# Antibody replacements against a TraR/DksA family regulator

The target is a TraR/DksA family transcriptional regulator from Desulfovibrionaceae.

Target sequence: MNDADRDRMKRCLAEEMERCRAEIARLETTADPVAVDSAVGRLSRMDTLVNQGVSGQSLSKARRRLLLLDRALRNADYPGFGECVECGNPIPVKRLLLVPETEYCVHCAPE

Starting antibody Fv, numbered sequentially along each chain: VH: QVQLVQSGAELKKPGASVKLSCKASGYDFTEYGISWVKQATGQGLEWIGEILPKNDKTYYNEKFKGRATLTADKSTSTAYMELRSLRSEDSAVYFCARGGRGWSLAIWGTGTTVTVSS VL: DIQMTQSPSSLSASVGDRVTITCKASDHISLFLAWYQQKPGQAPRLLISGASNLQTGVPSRFSGSGTGKDYTLTISSLQPEDFATYYCQQDVATPYTFGGGTKVEIK

Predicted complex (target, then binder):
């Protein structure tokens, strides 16, 4: 990966990390029953518990994505950034722009 | 043949410093990070930190930050770890290791034994 | 920091036994897990990277599996040279923490 593409990907990763941190902060407010209970009152507890269930799943996914984004930003300083960790082939820039945290090409991706 | 050759055993007193070396051969020294790992006698493994020789970027385990300093000399293909203010609990074998694909530590040095005793 | 809890801490087994070692992370590590073998007086040897990717020269009786927080190293038929201590390590987030180790001993 050349220096210009590396800098572009670093900016993309930093922007996605900011968005991800904001989403985590938003979901933590919804998922905290003490914070919601103090603001809303006891009569809405059932609706709060349902929202907390959905927000908990979304929160787990957002936190996992933040870990992968942060790892990808650390990798950006290393040679081989933008290459599949399994086969070594370049990951297409189009794929990296869509899923900046990926370390796998489509052929090697787990799932 | 990729190799990491580490310096010999060190005997130190509490409060002293030690600087360990890790000489790399058989690959482009600037293209891979060097990690340092501690293993006290009969104990598990503890990651200390990593340096990328290309640009001297470092990452530290917070437990060692402030006492450990990682450096690299590209002209001699040698990585160094300095550990300051030594204590008896710093007595251990210290390994250097090079990452492979995906940051797993594929190549290991032979280890340097550091003994800290009064 | 992501803690890696490895179990059991030790086990006794006979040649030919199937051995299973587990490693649990305190947070999701998304398959960024390595397994190492260490014999007394030696440096660790990388066996598996990426949770399941067997390293060149490692016998096929070794396998790794798992997702999320829970990972397993399996030795399908234990050989005399497999008596050693095994460590897991996560490499998703610094510090890249190791499990406490599993010593595999001859019964």
């Amino acid at each position: 990966m050349n220096d210009a593409d590396r800098d572009r990907m670093k900016r993309c990763l930093a922007e996605e990390m900011e968005r991800c941190r904001a989403e985590i902060a938003r979901l933590e407010t919804t998922a905290d029953p003490v914070a919601v209970d103090s603001a809303v009152g006891r009569l809405s507890r059932m609706d709060t518990l349902v929202n907390q269930g959905v927000s908990g799943q979304s929160l787990s996914k957002a936190r996992r994505r933040l870990l992968l984004l942060d790892r990808a930003l650390r990798n950006a300083d290393y040679p081989g950034f933008g290459e599949c960790v399994e086969c070594g082939n370049p990951i297409p820039v189009k794929r990296l722009l869509l899923v900046p945290e990926t370390e796998y090409c489509v052929h090697c991706a787990p799932e | 043949q990729v190799q990491l050759v580490q310096s010999g055993a060190e005997l130190k007193k509490p409060g002293a410093s030690v600087k360990l070396s890790c000489k790399a051969s058989g690959y482009d020294f600037t293209e891979y990070g060097i990690s340092w790992v501690k293993q006290a006698t009969g104990q598990g493994l503890e990651w200390i930190g990593e340096i990328l020789p290309k640009n001297d970027k470092t990452y530290y385990n917070e437990k060692f930050k402030g006492r450990a300093t990682l450096t690299a000399d590209k002209s001699t293909s040698t990585a160094y770890m300095e550990l300051r203010s030594l204590r008896s609990e710093d007595s251990a074998v210290y390994f250097c290791a090079r990452g492979g694909r995906g940051w797993s530590l594929a190549i290991w040095g032979t280890g340097t034994t550091v003994t800290v005793s009064s | 920091d992501i803690q890696m809890t490895q179990s059991p801490s030790s086990l006794s087994a006979s040649v030919g036994d199937r051995v299973t070692i587990t490693c649990k992370a305190s947070d999701h590590i998304s398959l960024f897990l390595a397994w190492y073998q260490q014999k007394p007086g030696q440096a660790p040897r990388l066996l598996i990277s990426g949770a399941s990717n067997l390293q060149t020269g490692v016998p096929s009786r070794f396998s790794g599996s798992g997702t999320g927080k829970d990972y397993t190293l399996t030795i399908s038929s234990l050989q005399p040279e497999d008596f050693a201590t095994y460590y897991c390590q996560q490499d998703v987030a610094t510090p890249y923490t190791f499990g406490g180790g599993t010593k595999v001993e001859i019964k």

All structures and binding effects here are computed rather than measured.

## Heavy Y59V and light A93D

With heavy Y59V and light A93D, the binder is expected to bind much less tightly than the template, the best design so far. Heavy Tyr59 in CDR-H2 rests against the target's helical Arg74, while light Ala93 in CDR-L3 grazes target Leu67 and Arg74. The mutant has no reliable pose. Losing the ring or crowding a charge beside leucine could be responsible.

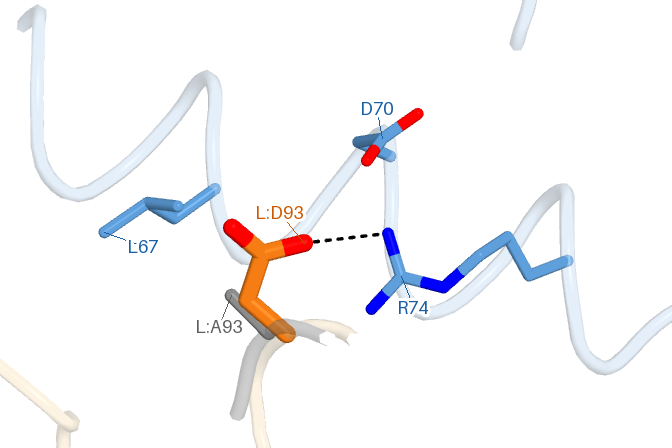
Light A93D near target Leu67, Asp70 and Arg74, with the old side chain gray, the new one orange and target residues blue. Throughout, dashed lines are the polar contacts of just the one model drawn; the discussion ignores those that don't recur across predictions.

## Light V92W and Y96D

Light V92W and Y96D within CDR-L3 are predicted to strongly disfavor binding. Light Val92 contacts target Leu67, and both its backbone and light Tyr96 hydrogen-bond to target Arg74. No dependable complex emerges. Tryptophan may be too bulky, or aspartate too short to stand in for tyrosine.

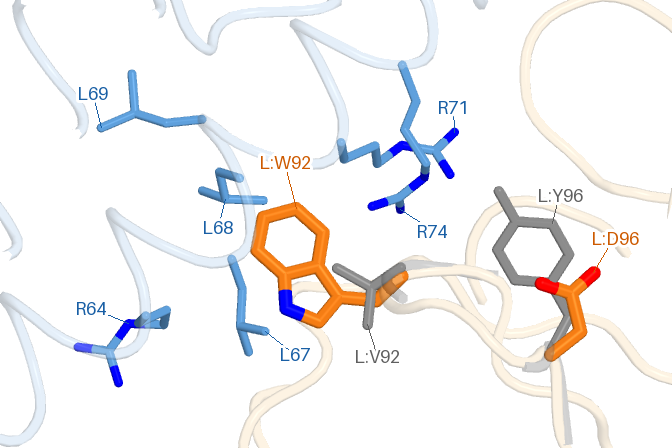
Light V92W and Y96D laid onto the template's pose, near target Leu67, Arg71 and Arg74.

## Heavy K57E

For the heavy K57E mutant, the modelled interface binds far worse. Heavy Lys57 in CDR-H2 only brushes Asp77 in a target loop, yet the mutant cannot be placed with confidence. Two neighboring acids may repel, but so faint a contact does not explain so large a drop.

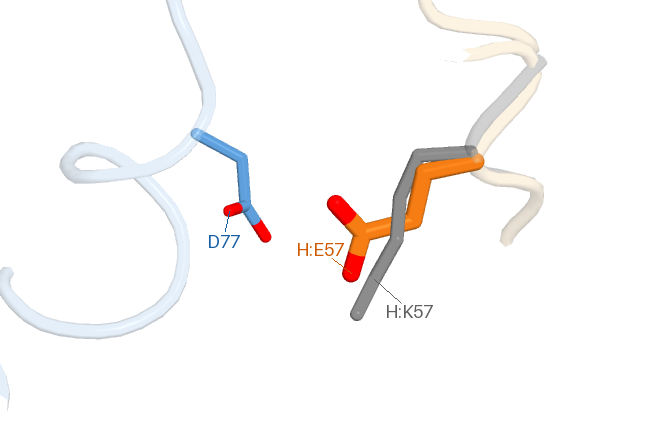
Heavy K57E laid onto the template's pose, beside target Asp77.

## Heavy K57I, light F32L and light A93L

Relative to the template, heavy K57I with light F32L and A93L greatly weakens the predicted association. Heavy Lys57 and light Ala93 make only glancing contacts, but light Phe32 in CDR-L1 lies against target Leu68 and Arg71. The mutant's pose is uncertain, and no single replacement can be blamed.

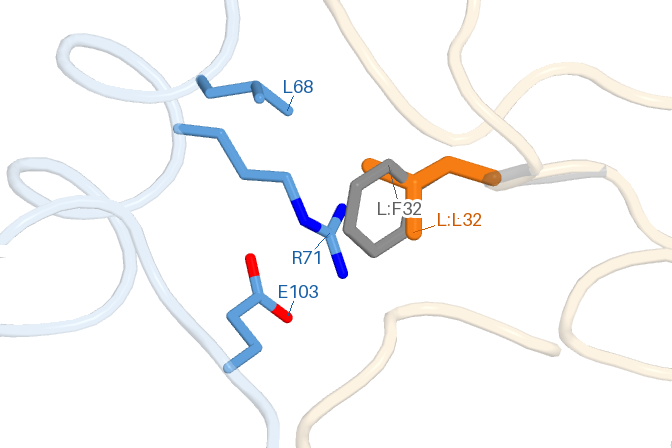
Light F32L laid onto the template's pose, near target Leu68, Arg71 and Glu103.

## Light V92W

The affinity prediction for light V92W alone is a steep decline from the template. Valine's contact with target Leu67 and backbone bond to target Arg74 give way to an unresolved pose. This replacement could by itself account for the earlier result with light Y96D, probably because an indole does not fit against the helix here.

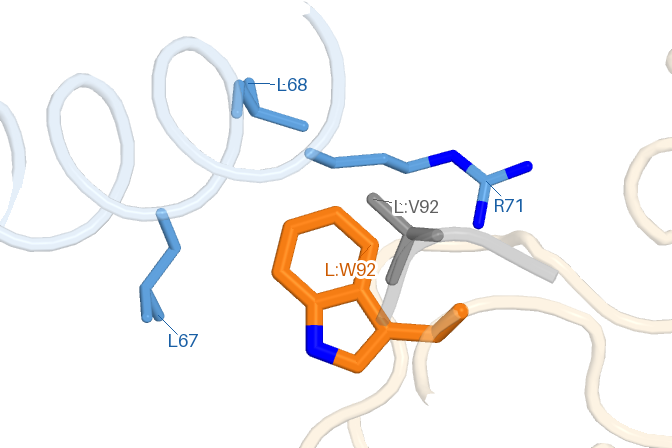
Light V92W near target Leu67, Leu68 and Arg71.

## Heavy E31K and light Y96F

Predicted binding after heavy E31K and light Y96F is on par with the template's. In CDR-H1, heavy Glu31 touches target Pro79, whereas the lysine forms a salt bridge with target Glu86. Light Phe96 lacks the hydroxyl that bonded to target Arg74 and makes no lasting contact. The pose shifts, and heavy Trp103 stops packing against target Asn75. Gains and losses may cancel, and the template stays.

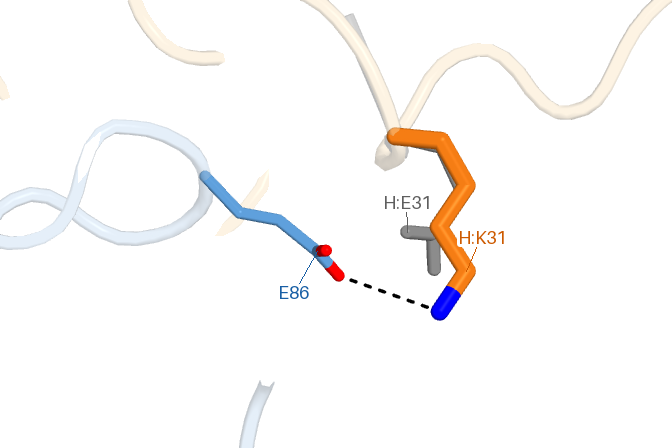
Heavy E31K near target Glu86, with the old binder laid onto the new pose.

## Heavy L52K, light D27L and light D91T

With heavy L52K, light D27L and light D91T, the binder is expected to bind less tightly. Heavy Lys52 in CDR-H2 keeps leucine's contact with target Tyr78 and adds a hydrogen bond to the target Arg74 backbone. Light Leu27 in CDR-L1 skims target Leu67, where aspartate made no stable contact. Light Thr91 in CDR-L3 retains the backbone bond to target Arg71 but loses aspartate's salt bridge, the likeliest cost, though it is not isolated.

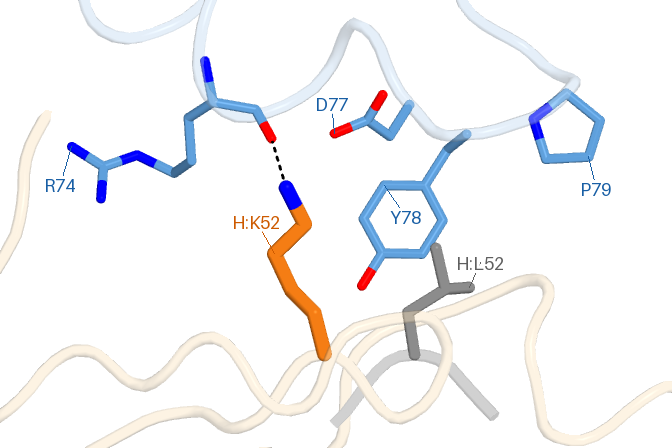
Heavy L52K near target Arg74, Asp77, Tyr78 and Pro79.

## Heavy Y59S and R101N

Heavy Y59S and R101N in the binding loops are computed to disfavor binding sharply. In the template, heavy Tyr59 covers target Arg74 and heavy Arg101 in CDR-H3 leans on target Val85. Both new side chains are shorter and may leave gaps, but no trustworthy pose is available to confirm this.

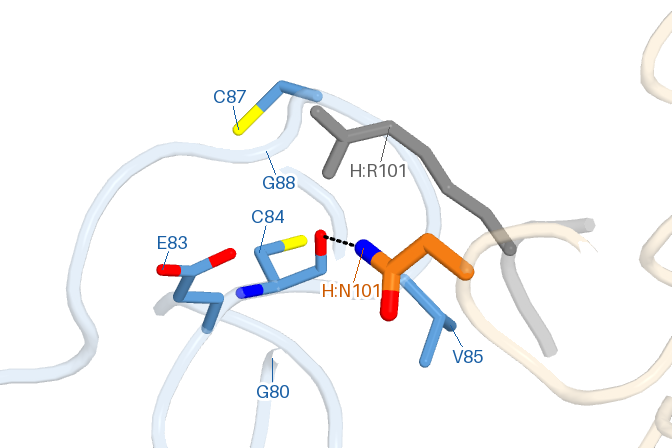
Heavy R101N near target Gly80, Glu83 and Val85.

## Heavy L52D and light Y96N

For the mutant with heavy L52D and light Y96N, the predicted interface binds much worse, and its geometry is uncertain. Aspartate is a poor substitute for leucine against the target Tyr78 ring, especially near target Asp77. Asparagine may fall short of target Arg74, which light Tyr96 reaches. Either could contribute.

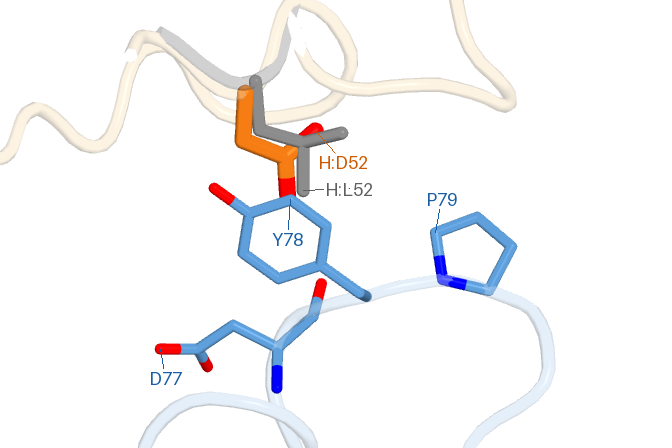
Heavy L52D laid onto the template's pose, near target Asp77, Tyr78 and Pro79.

## Heavy G33Y, heavy Y59L and light Y96W

Relative to the template, heavy G33Y and Y59L with light Y96W severely weaken the modelled association. Heavy Gly33 in CDR-H1 just meets target Tyr78, so a ring here may find no room. The other replacements alter both tyrosines that engage target Arg74. Without a credible pose, the cause remains open.

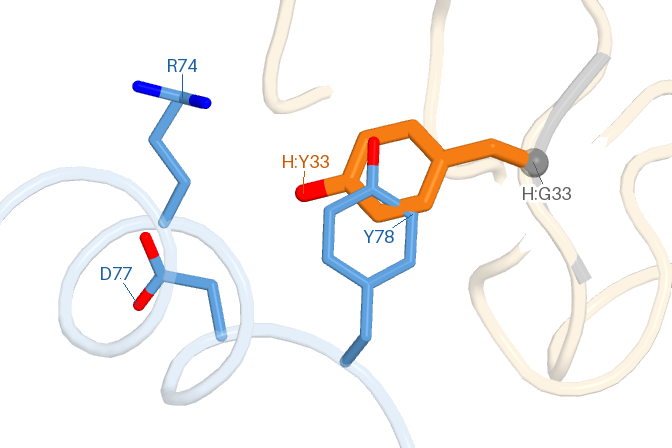
Heavy G33Y laid onto the template's pose, near target Arg74, Asp77 and Tyr78.

## Heavy K57E, heavy G102R and light T94I

The affinity prediction for heavy K57E and G102R with light T94I is an improvement over the template. In CDR-H3, heavy Gly102 bonds to target Arg71 through its backbone, whereas the arginine lies against target Val85. Light Ile94 in CDR-L3 keeps threonine's contact with target Arg74 and offers more nonpolar surface.

Heavy Glu57 sits near the like charge of target Asp77, and heavy Trp103 loses its contacts with target Asn75 and Tyr78. Since heavy K57E alone fared badly, one or both companions presumably compensate or change its setting. All three enter the template.

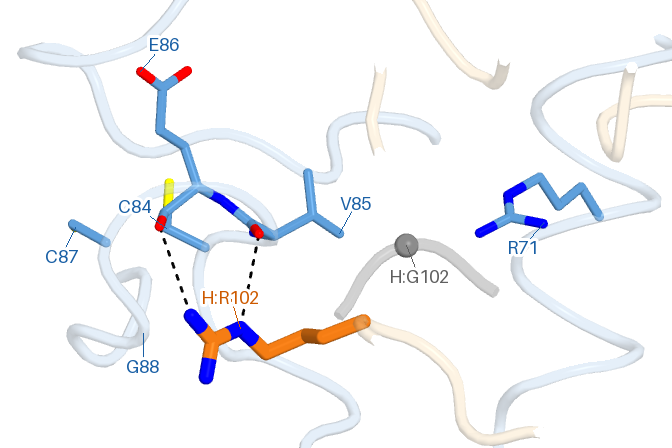
Heavy G102R near target Arg71, Val85 and Glu86.

## Heavy G100H, heavy R101T and light F32D

Predicted binding after heavy G100H and R101T with light F32D is far worse than the new template's, with no settled pose. Heavy Gly100 in CDR-H3 lies at the edge of target Tyr78. Heavy Arg101 now touches target Asn75, Tyr78, Gly80 and Phe81 and forms a salt bridge with target Glu103, a span threonine is unlikely to cover. Light Phe32 also touches that glutamate, which aspartate could repel.

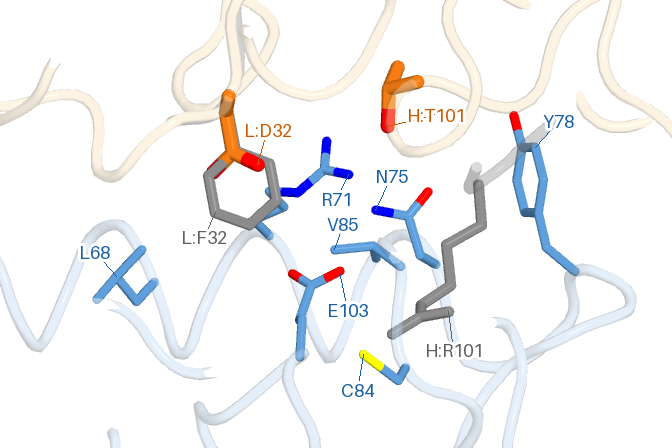
Heavy R101T and light F32D laid onto the template's pose, near target Arg71, Tyr78 and Glu103.

## Heavy G100F, light S52N and light N53A

With heavy G100F and light S52N and N53A, the binder is expected to bind much less tightly. Heavy Gly100 grazes target Tyr78, light Asn53 in CDR-L2 grazes target Val85 and Glu86, and light Ser52 has no regular partner. None of the new residues holds a contact. These small losses hardly explain the result, though replacing glycine might distort CDR-H3.

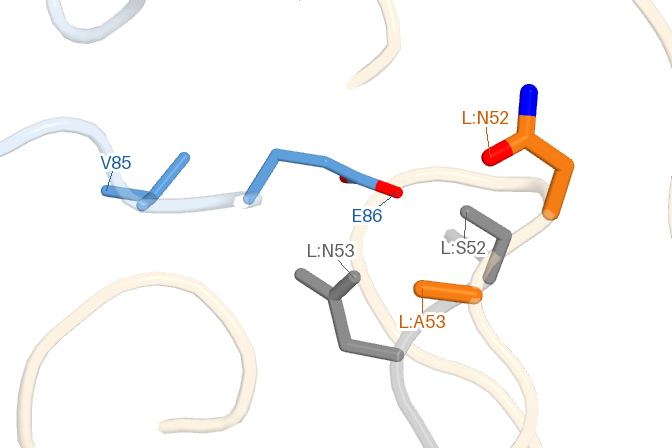
Light N53A and S52N near target Val85 and Glu86.

## Light F32Y

Light F32Y within CDR-L1 has a neutral influence on predicted binding. Tyrosine preserves phenylalanine's contacts with target Leu68, Arg71 and Glu103 and adds a hydrogen bond to Glu103. That bond may only repay the cost of taking the hydroxyl out of water. The template is unchanged.

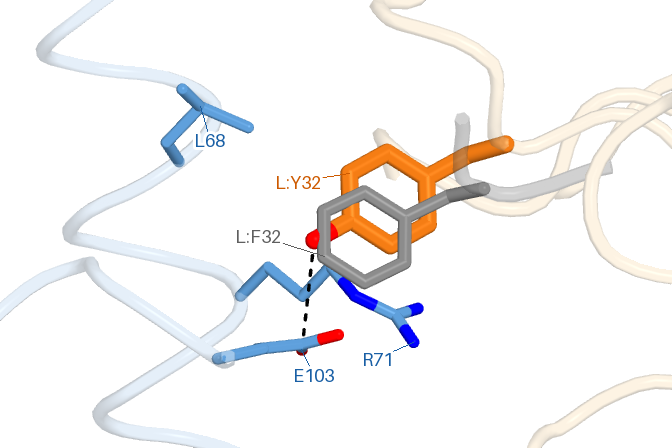
Light F32Y near target Leu68, Arg71 and Glu103.

## Light F32K

For the light F32K mutant, the modelled interface binds better. Lysine stays against target Arg71 despite their like charges and forms a salt bridge with target Glu103. Elsewhere, heavy Tyr32 gains contact with target Pro79, and heavy Trp103 recovers its packing and hydrogen bond with target Asn75. Compared with tyrosine, this suggests that the glutamate rewards an opposite charge more than a neutral donor. Light F32K joins the template.

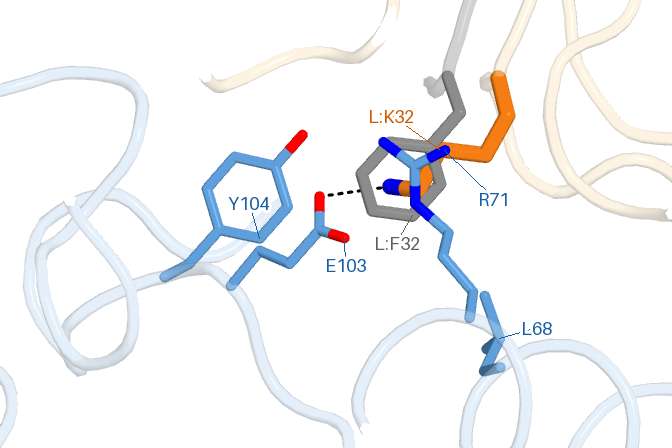
Light F32K near target Leu68, Arg71, Glu103 and Tyr104.

## Heavy N55R and light D27N

Relative to the template, heavy N55R with light D27N strengthens the predicted association. In CDR-H2, asparagine's hydrogen bond to target Asp77 becomes an arginine salt bridge, albeit near the positive target Lys10. Light position 27 stays out of steady contact.

Heavy Tyr32 and the heavy Gly33 backbone now engage target Tyr78, and heavy Arg101 meets target Pro79. Meanwhile heavy Leu52 leaves target Asp77, and heavy Trp103 loses its hydrogen bond to target Asn75. The salt bridge is a plausible source of the gain, but neither replacement is tested alone. Both are carried forward.

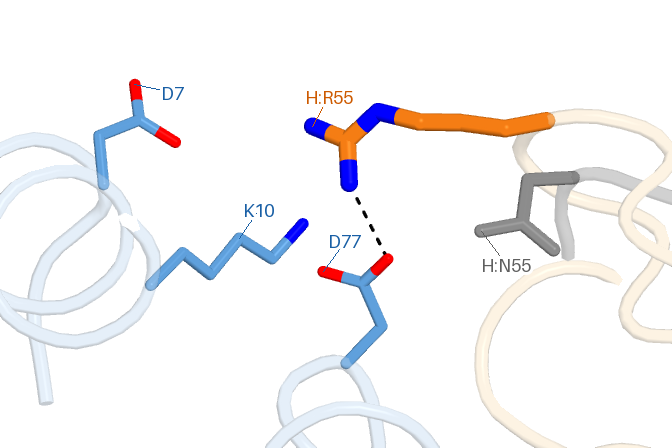
Heavy N55R near target Asp7, Lys10 and Asp77.

## Light S30F

The affinity prediction for light S30F is a decline from the template. In CDR-L1, serine touches target Leu68, and phenylalanine extends this to target Arg64. Heavy Arg55 also gains a salt bridge with target Asp7. However, light Lys32 loses contact with target Leu68, and heavy Arg102 with target Gly80. The ring may nudge better-placed neighbors aside, so serine stays.

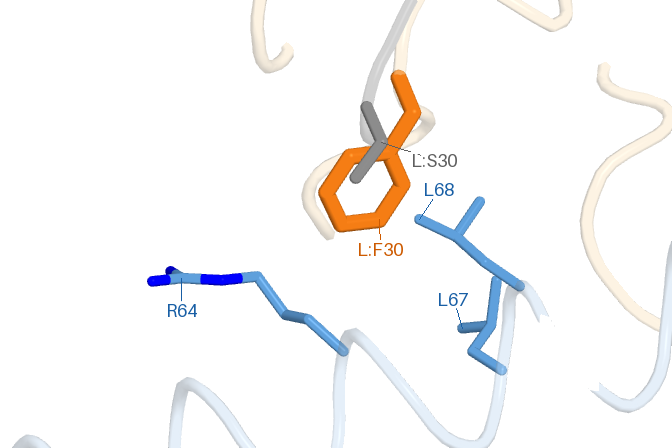
Light S30F near target Arg64, Leu67 and Leu68.

## What the target asks of a binder

The best design carries heavy N55R, K57E and G102R with light D27N, F32K and T94I. It has a confidently modelled interface and is predicted to bind far better than the starting antibody.

Final sequence: VH: QVQLVQSGAELKKPGASVKLSCKASGYDFTEYGISWVKQATGQGLEWIGEILPKRDETYYNEKFKGRATLTADKSTSTAYMELRSLRSEDSAVYFCARGGRRWSLAIWGTGTTVTVSS VL: DIQMTQSPSSLSASVGDRVTITCKASNHISLKLAWYQQKPGQAPRLLISGASNLQTGVPSRFSGSGTGKDYTLTISSLQPEDFATYYCQQDVAIPYTFGGGTKVEIK

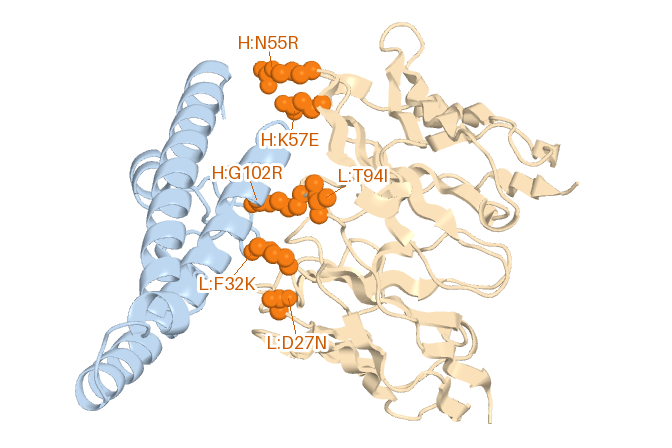
The final complex, with the target pale blue, the binder pale orange and side chains that differ from the start as orange spheres.

Along the target's helix, the predictions favor an acid at light 91 to pair with target Arg71. Target Arg74 is held by the light Val92 backbone and enclosed by heavy Tyr59, light Ile94 and light Tyr96. Compact side chains suit light 30 and 92, where large rings fare worse.

In the target's loops, Tyr78 takes hydrophobic contacts from heavy Tyr32, Leu52 and Trp103, plus hydrogen bonds from heavy Glu50 and the heavy Gly33 backbone. The surrounding acids favor long, positive side chains: light Lys32 for target Glu103, heavy Arg55 for target Asp77 and heavy Arg101 for target Glu83. Heavy Arg102 adds backbone partners at target Gly80 and Glu83 and covers target Val85. Of the gains, only light F32K is isolated.

The predictions argue against heavy K57E on its own. More tentatively, since the evidence comes from combined replacements, they discourage enlarging heavy Gly33 or Gly100, shortening heavy Tyr59 or Arg101, removing the charge of light Asp91, and placing an acid at heavy 52 or light 32.